# A minibinder against a Lachnoanaerobaculum TIGR02452 family protein

The target is a TIGR02452 family protein from Lachnoanaerobaculum.

Target sequence: MSRLANIVVYEENKGILKNNGFYNEGKFIKLPHDLEKHRNVVVLSPNVIKDIVEDKDKFFDREFKYSSKCEISVVNADSFEYLSDLVMNFANAYHPGGGYKSGACAQEECLCRQSTLYESISSPKASRMYKYNLKFGTAFDSDYMLLSPVVDVFRNIDLEFIPKPYTTAVMTIPAPNLFDRAYGQSKEALDKVMKKRIRQYLYCAARFGYRTITLGAWGCGAFGHDARNVAGYFKELLVEEKMWKLFDKIIFAVYGRGNSEYNYKMFKEVLGEVEDCKVYNE

Starting binder: MKSEKKRREFAQTIKFMGIHLKNSGPSLKEKAKKGSDPDELEREAERVLKKMLSILKEAIEELR

Computed backbone of the complex, before any changes:
């Protein structure tokens, strides 16, 4: 999709969100929720995340219902194509939506163009994460995440309106940028921080009750992480550490067209079987 | 003449401009029915048209 076409869509989306809907074939299609709901966000500070991962309130020990079976699949699709309870946003650490307004085409920008996500992550409350990363961020920024519990999806990956808008949640997690602040960091340091943040993400997703989740090639686009390595981090946590027990279904949506299928191929090789489904049981 | 990529990108931009402009009409019509201030209707229409013209000019330059 061209940069200028993406900017036209951004301009149209501003009106759609203000009007809480859009015209398609002469008919007004209302979004499931209103602007006030779309601006909802839960700020997950490093300390809150630490308490969740350490199970300080004993929720995972005493209350959580672990799955006896988890379906894991790897699909060549955008993150919104298959319905799930929670979608991972491969986020910019400093700028809500990254280059959404300027027509950039990474995963975060695509989520913003397809949905109401931008209203949540650009809200005043969400600014806490971005301001922290700017002022106090290390080479790896921070452990901050954002949860957007009400995101209405109304466009497909080609930015065409879909017949029936639907609602999902989105969790925003920045990856270290290997072409910027994280440039020159050792393999050991990168492996450690990436696995730490994936672990944090998975526990937070489960702690908030999401049982079907969409993941993907987090950090493997503009931020420079190798897809084989990132797929390996997910495999270690989900399969070897048995974190698949937190979920009923996991979809790795790794989108690529034509010559851009490397990330999909690596995720399929590392995480998937020959077919598009792998099931884990006790 | 121009690369196939530049022509495709131009066509995509025009397609989405057409969609945006087409959908702006019913929106303004409904607001007028509800008694919106004519000056507000003019400002909204002018904002959309000026922005689309600016993008069109940029798309033409990229095609050249």
């Amino acid at each position: 999709m061209s940069r200028l076409a993406n900017i036209v869509v951004y301009e149209e989306n501003k009106g759609i969100l203000k009007n809480n809907g859009f015209y398609n074939e002469g008919k007004f299609i209302k979004l499931p929720h209103d602007l006030e709901k779309h601006r909802n966000v839960v700020v997950l500070s490093p300390n809150v995340i630490k308490d969740i991962v350490e199970d300080k309130d004993k929720f995972f020990d005493r209350e959580f219902k672990y799955s006896s079976k988890c379906e894991i699949s790897v699909v060549n699709a955008d993150s919104f194509e298959y319905l799930s309870d929670l979608v991972m946003n491969f986020a910019n650490a400093y700028h809500p939506g990254g280059g959404y307004k300027s027509g950039a085409c990474a995963q975060e920008e695509c989520l913003c163009r397809q949905s109401t996500l931008y209203e949540s992550i650009s809200s005043p409350k969400a600014s806490r994460m971005y301001k922290y990363n700017l002022k106090f961020g290390t080479a790896f920024d921070s452990d901050y995440m954002l949860l957007s519990p009400v995101v209405d999806v109304f466009r497909n990956i080609d930015l065409e309106f879909i017949p029936k808008p639907y609602t999902t949640a989105v969790m925003t997690i920045p990856a270290p940028n290997l072409f910027d602040r994280a440039y020159g960091q050792s393999k050991e340091a990168l492996d450690k921080v990436m696995k730490k943040r994936i672990r944090q993400y998975l526990y937070c997703a489960a702690r908030f009750g999401y049982r079907t989740i969409t993941l993907g090639a987090w950090g493997c686009g503009a931020f420079g992480h190798d897809a084989r390595n990132v797929a390996g981090y997910f495999k270690e946590l989900l399969v070897e550490e048995k974190m698949w027990k937190l979920f009923d279904k996991i979809i790795f949506a790794v989108y690529g067209r034509g010559n851009s299928e490397y990330n999909y191929k690596m995720f399929k090789e590392v995480l998937g079987e020959v077919e598009d489904c792998k099931v884990y049981n006790e | 003449m121009k690369s196939e990529k530049k022509r495709r990108e131009f066509a995509q931009t025009i397609k989405f401009m057409g969609i945006h402009l087409k959908n702006s009409g019913p929106s303004l019509k409904e607001k007028a029915k509800k008694g919106s201030d004519p000056d507000e209707l003019e400002r909204e229409a002018e904002r959309v048209l000026k922005k689309m013209l600016s993008i069109l000019k940029e798309a033409i330059e990229e095609l050249r």

All structures and binding outcomes described here are computed, and none has been measured.

## Helix 1 and the target's N-terminal region

The first variant combines T13N and I19L in the binder's helix 1, and is predicted to destabilize the complex severely relative to the starting design, our reference. In the reference, T13 hydrogen-bonds to target S2 and the backbone of A5 while resting against L4, whereas I19 only grazes target E12 and F161. The variant cannot be placed reliably, so its contacts are unknown. Losing the threonine's close fit is a plausible cause, but the two mutations are not separated.

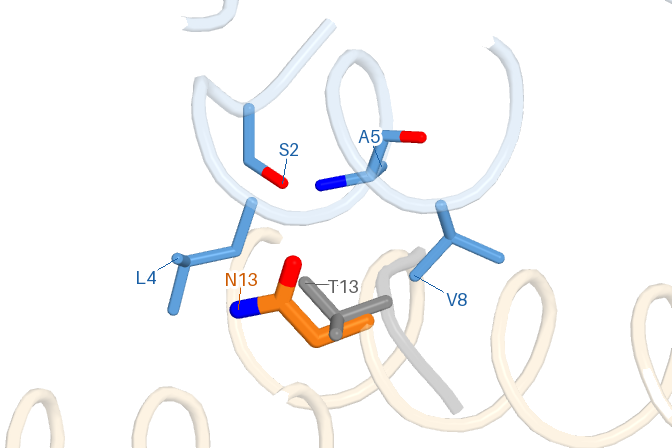
T13N, with the variant laid onto the reference pose, showing the old side chain in gray, the new one in orange and target S2, L4, A5 and V8 in blue. Each close-up shows one of several predicted models, with close polar atoms joined by dashes; the text follows the consensus of the predictions, so the two can differ.

Q12M with K31L is expected to reduce affinity. Binder Q12 lies against target M1 and hydrogen-bonds to the backbone of S2. Methionine keeps the M1 contact and reaches target A5, but gives up that bond. Meanwhile, L31 loses the lysine's faint contact with target N19. The added packing may be a poor trade for the hydrogen bond, though either mutation could be responsible.

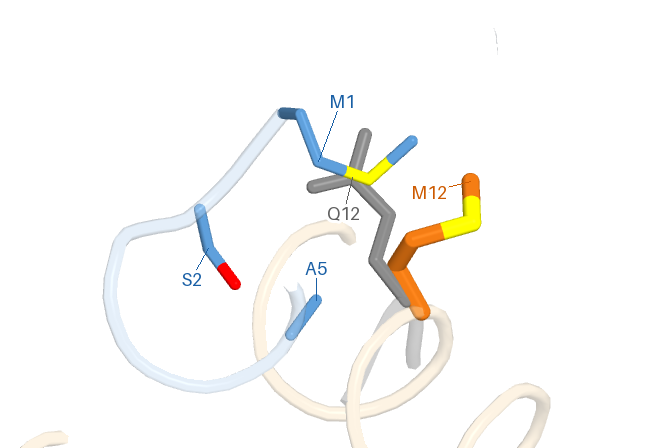
Q12M beside target M1, S2 and A5.

I19Q leaves predicted binding about the same. Glutamine sits more fully against target E12 and F161 than isoleucine does, and adds a hydrogen bond to E12. The cost of taking an amide out of water may cancel that gain. The starting design remains the reference.

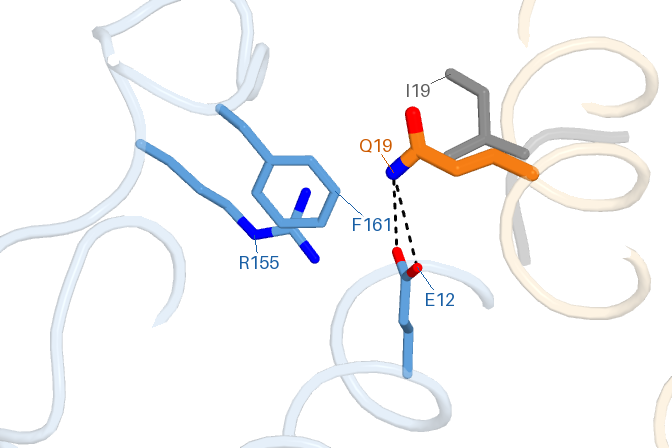
I19Q with target E12, R155 and F161.

## Both helices against target R3, L4 and V8

Pairing E30N in helix 1 with M52A in helix 2 is computed to be unfavorable. Binder position 30 only skims target Y23 with either side chain. M52, however, lies against target V8 and E11, and alanine makes no lasting contact there. Lost methionine packing is the likelier explanation, although the pair does not isolate it.

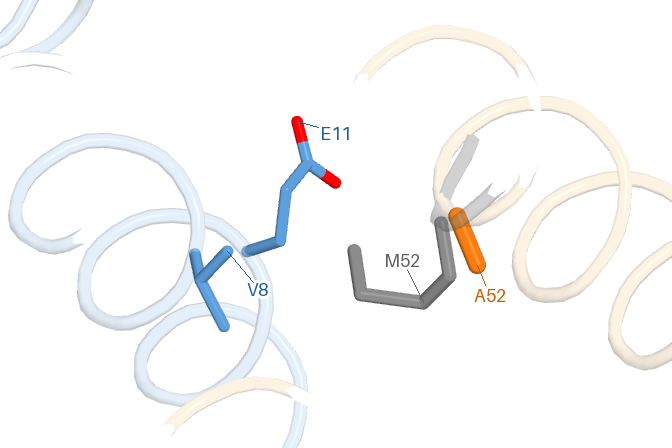
M52A opposite target V8 and E11.

A59F and E62Q, near the end of helix 2, are together predicted to diminish binding sharply. Phenylalanine leans on target L4, which alanine hardly reaches. E62 forms a salt bridge with target R3 and contacts L4, while glutamine merely brushes them. Over on helix 1, T13 also loses its hydrogen bonds to target S2 and A5, suggesting that the pair shifts how the binder sits.

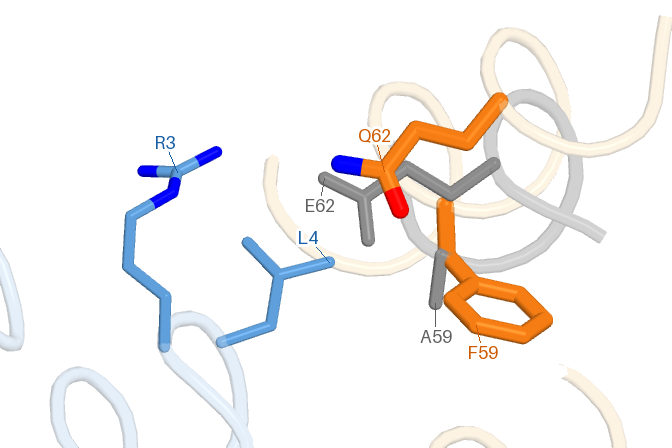
E62Q and A59F next to target R3 and L4.

A large drop in affinity is expected for Q12G with F16M. Glycine gives up the glutamine's contact with target M1 and its backbone bond to S2, leaving only a light touch on A5. The binder's F16 ring nestles among target M1, V8, V9 and L159; methionine keeps most of these and adds A5, but loses L159. Both changes plausibly loosen the hold on the target's N-terminal region.

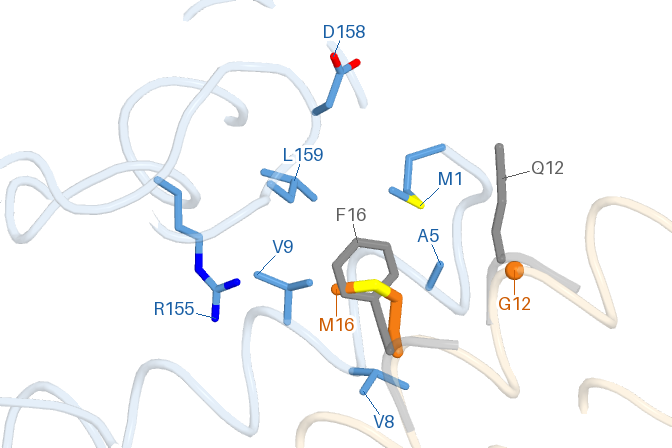
F16M and Q12G with target residues including M1, A5, V8, V9 and L159.

E58D is computed to be roughly neutral. The shorter acid stays against target L4 but no longer forms a salt bridge with R3, so this particular bridge appears dispensable. None of the mutations so far is carried forward.

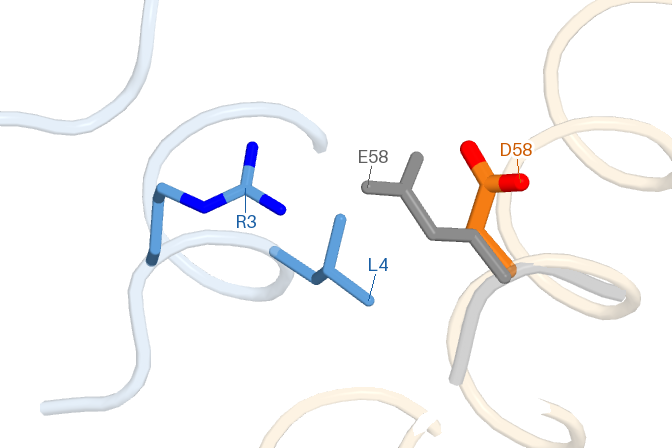
E58D near target R3 and L4.

## The ends of helix 1: target N19, Y23 and S2

S27E makes no appreciable difference to predicted affinity and is not kept. Like serine, glutamate hydrogen-bonds to target N19, and its longer side chain also lies against that residue. More contact with N19 seems to offer little.

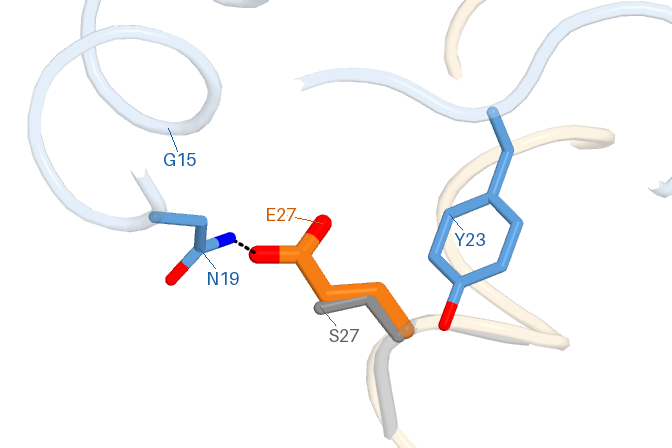
S27E with target G15, N19 and Y23.

S27V is predicted to stabilize the complex, and this variant becomes the reference. Valine gives up the hydrogen bond to target N19 and settles against Y23 instead. Since both polar residues bond to N19 and fare alike, the inference is that nonpolar contact with the tyrosine is worth more here than that bond.

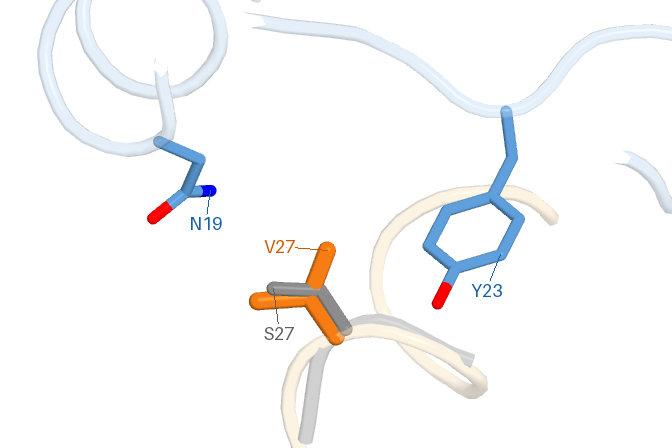
S27V with target N19 and Y23.

Adding E9N and P26L to the S27V reference is expected to enhance affinity. The partners stay the same: binder position 9 still meets target S2, and position 26 still meets target Y23. Leucine may cover the aromatic ring better, and replacing proline may help the helical backbone, but the contacts do not reveal which mutation matters. Both join S27V in the new reference.

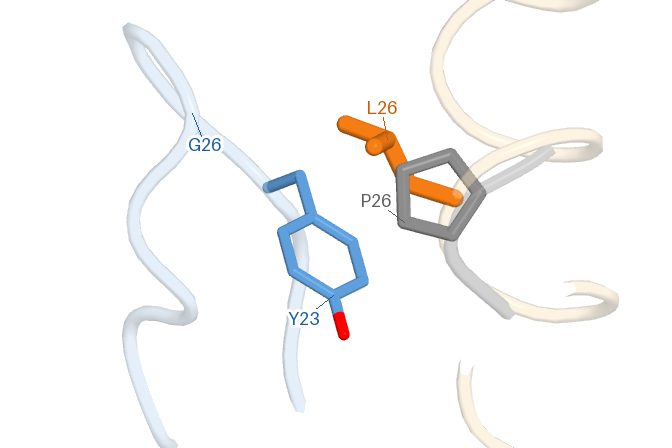
P26L beside target Y23 and G26.

## The contact face of helix 2

M52R is computed to be strongly unfavorable. The methionine's contacts with target V8 and E11 disappear, and arginine finds no stable partner, even with the acidic E11 nearby. This single mutation agrees with the earlier variant containing M52A: the site appears to need a nonpolar side chain long enough to reach target V8.

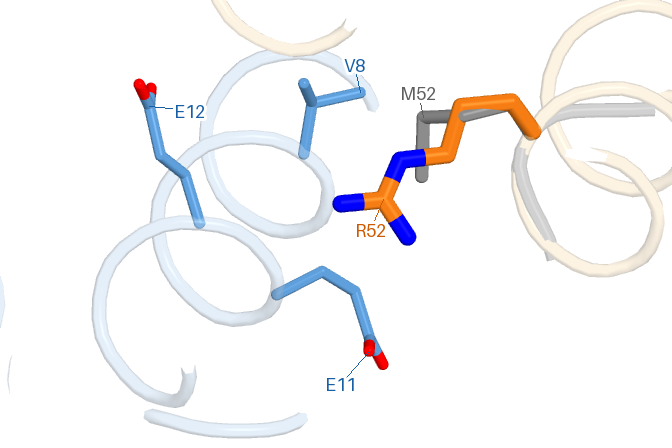
M52R opposite target V8, E11 and E12.

The combination of A59W and E62Y is predicted to destabilize the complex greatly. Tryptophan makes fuller contact with target L4 than alanine does, but tyrosine keeps neither the glutamate's salt bridge to R3 nor its contact with L4. Binder T13 also loses its bond to the backbone of target A5.

New contacts elsewhere do not compensate: binder K15 forms a salt bridge with target E160, and binder M17 and I55 meet target V8 and I7, respectively. As with A59F and E62Q, added bulk at 59 and loss of the acid at 62 come together, so either or both could be to blame.

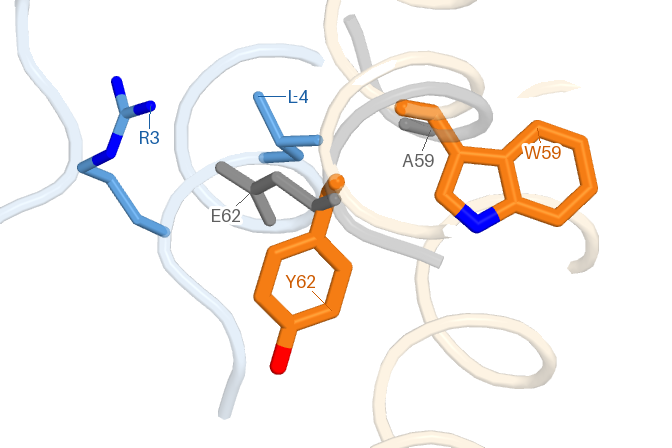
E62Y and A59W next to target R3 and L4.

## Around the target's N-terminus and the L159 loop

K15W is predicted to diminish binding. In the reference, the lysine makes only glancing contact with target E160, and tryptophan makes no persistent contact at all. Loss of a loose electrostatic attraction is possible, but so faint a contact does not explain the result well.

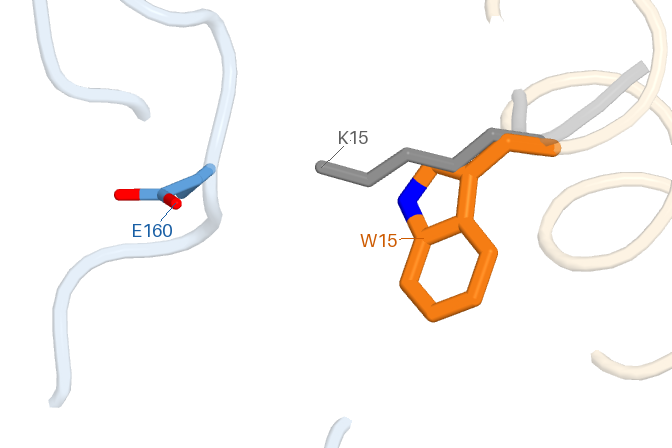
K15W near target E160.

With N9D, expected affinity is essentially unchanged, and the reference keeps asparagine. Either side chain rests against target S2. Binder R47 also comes close to the like-charged target K14, with no evident net cost. Because an acid is tolerated at position 9, charge removal is an unlikely explanation for the earlier gain from E9N with P26L.

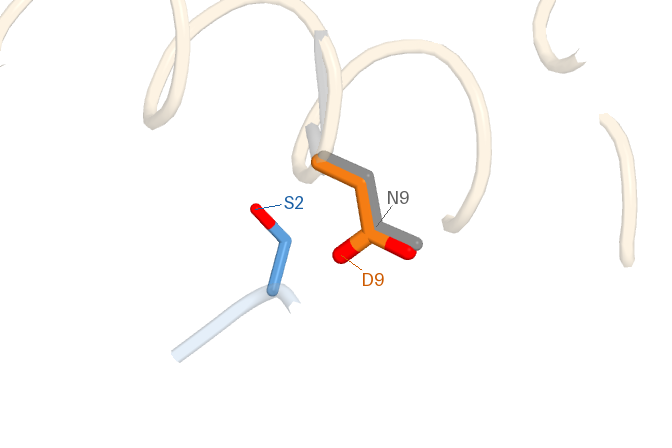
N9D beside target S2.

F16G together with E30P is expected to reduce affinity drastically. No dependable binding pose emerges, so we can reason only from the old contacts. Glycine removes the ring that sits among target M1, V8, V9 and L159. Binder E30 scarcely reaches target Y23, but a proline there could distort helix 1, which the glycine may weaken further. Both packing and folding may therefore suffer.

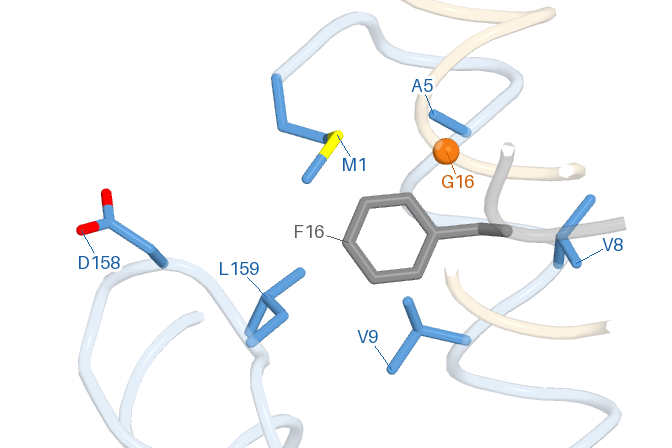
F16G with target residues including M1, V8, V9 and L159.

E58Q is predicted to leave the stability of the complex about where it is, and is not adopted. Glutamine keeps the contact with target L4 and loses the salt bridge to R3. This echoes E58D and supports the view that the bridge from position 58 contributes little.

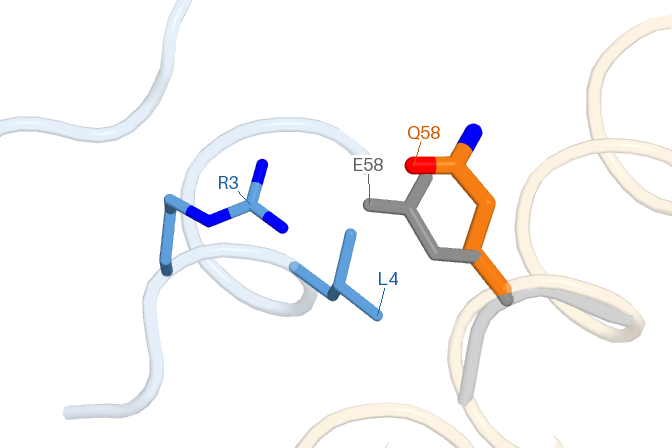
E58Q near target R3 and L4.

## The whole interface

The best design carries E9N, P26L and S27V. It is predicted to bind far better than the starting design, and its interface is modelled with confidence.

Final binder: MKSEKKRRNFAQTIKFMGIHLKNSGLVLKEKAKKGSDPDELEREAERVLKKMLSILKEAIEELR

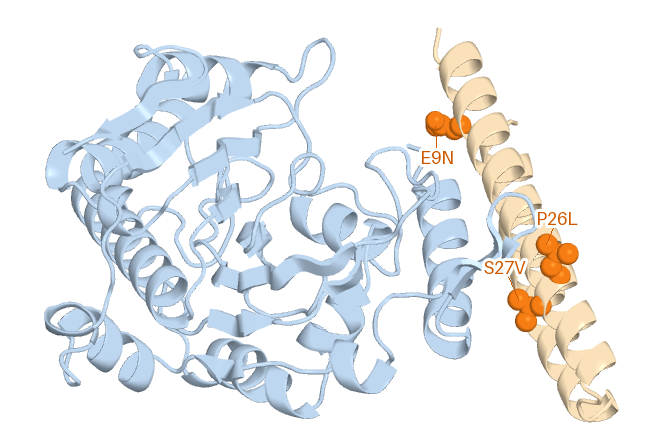
The final complex, with the target in pale blue, the binder in pale orange and the side chains changed by E9N, P26L and S27V as orange spheres.

The predictions favor a binder that covers the target's N-terminal region with sizeable nonpolar side chains: an aromatic F16 against target M1, V8, V9 and L159, a long M52 against target V8 and E11, and I55, never varied, against target L4 and V8. Beside these, they favor keeping polar Q12 and T13 for hydrogen bonds around target S2 and A5, and a small A59 together with an acidic E62 facing target R3. Of these positions, only 52 is tested by a single mutation.

At target Y23, the preference is for aliphatic side chains: valine at binder position 27 and probably leucine at 26. Binder positions 9, 19 and 58 tolerate the polar replacements tried, while lysine is preferred to tryptophan at 15.

The predictions argue against shortening or charging binder position 52, replacing the residues at 12, 13 and 16 in the combinations tried, and pairing a bulky aromatic at 59 with loss of the acid at 62.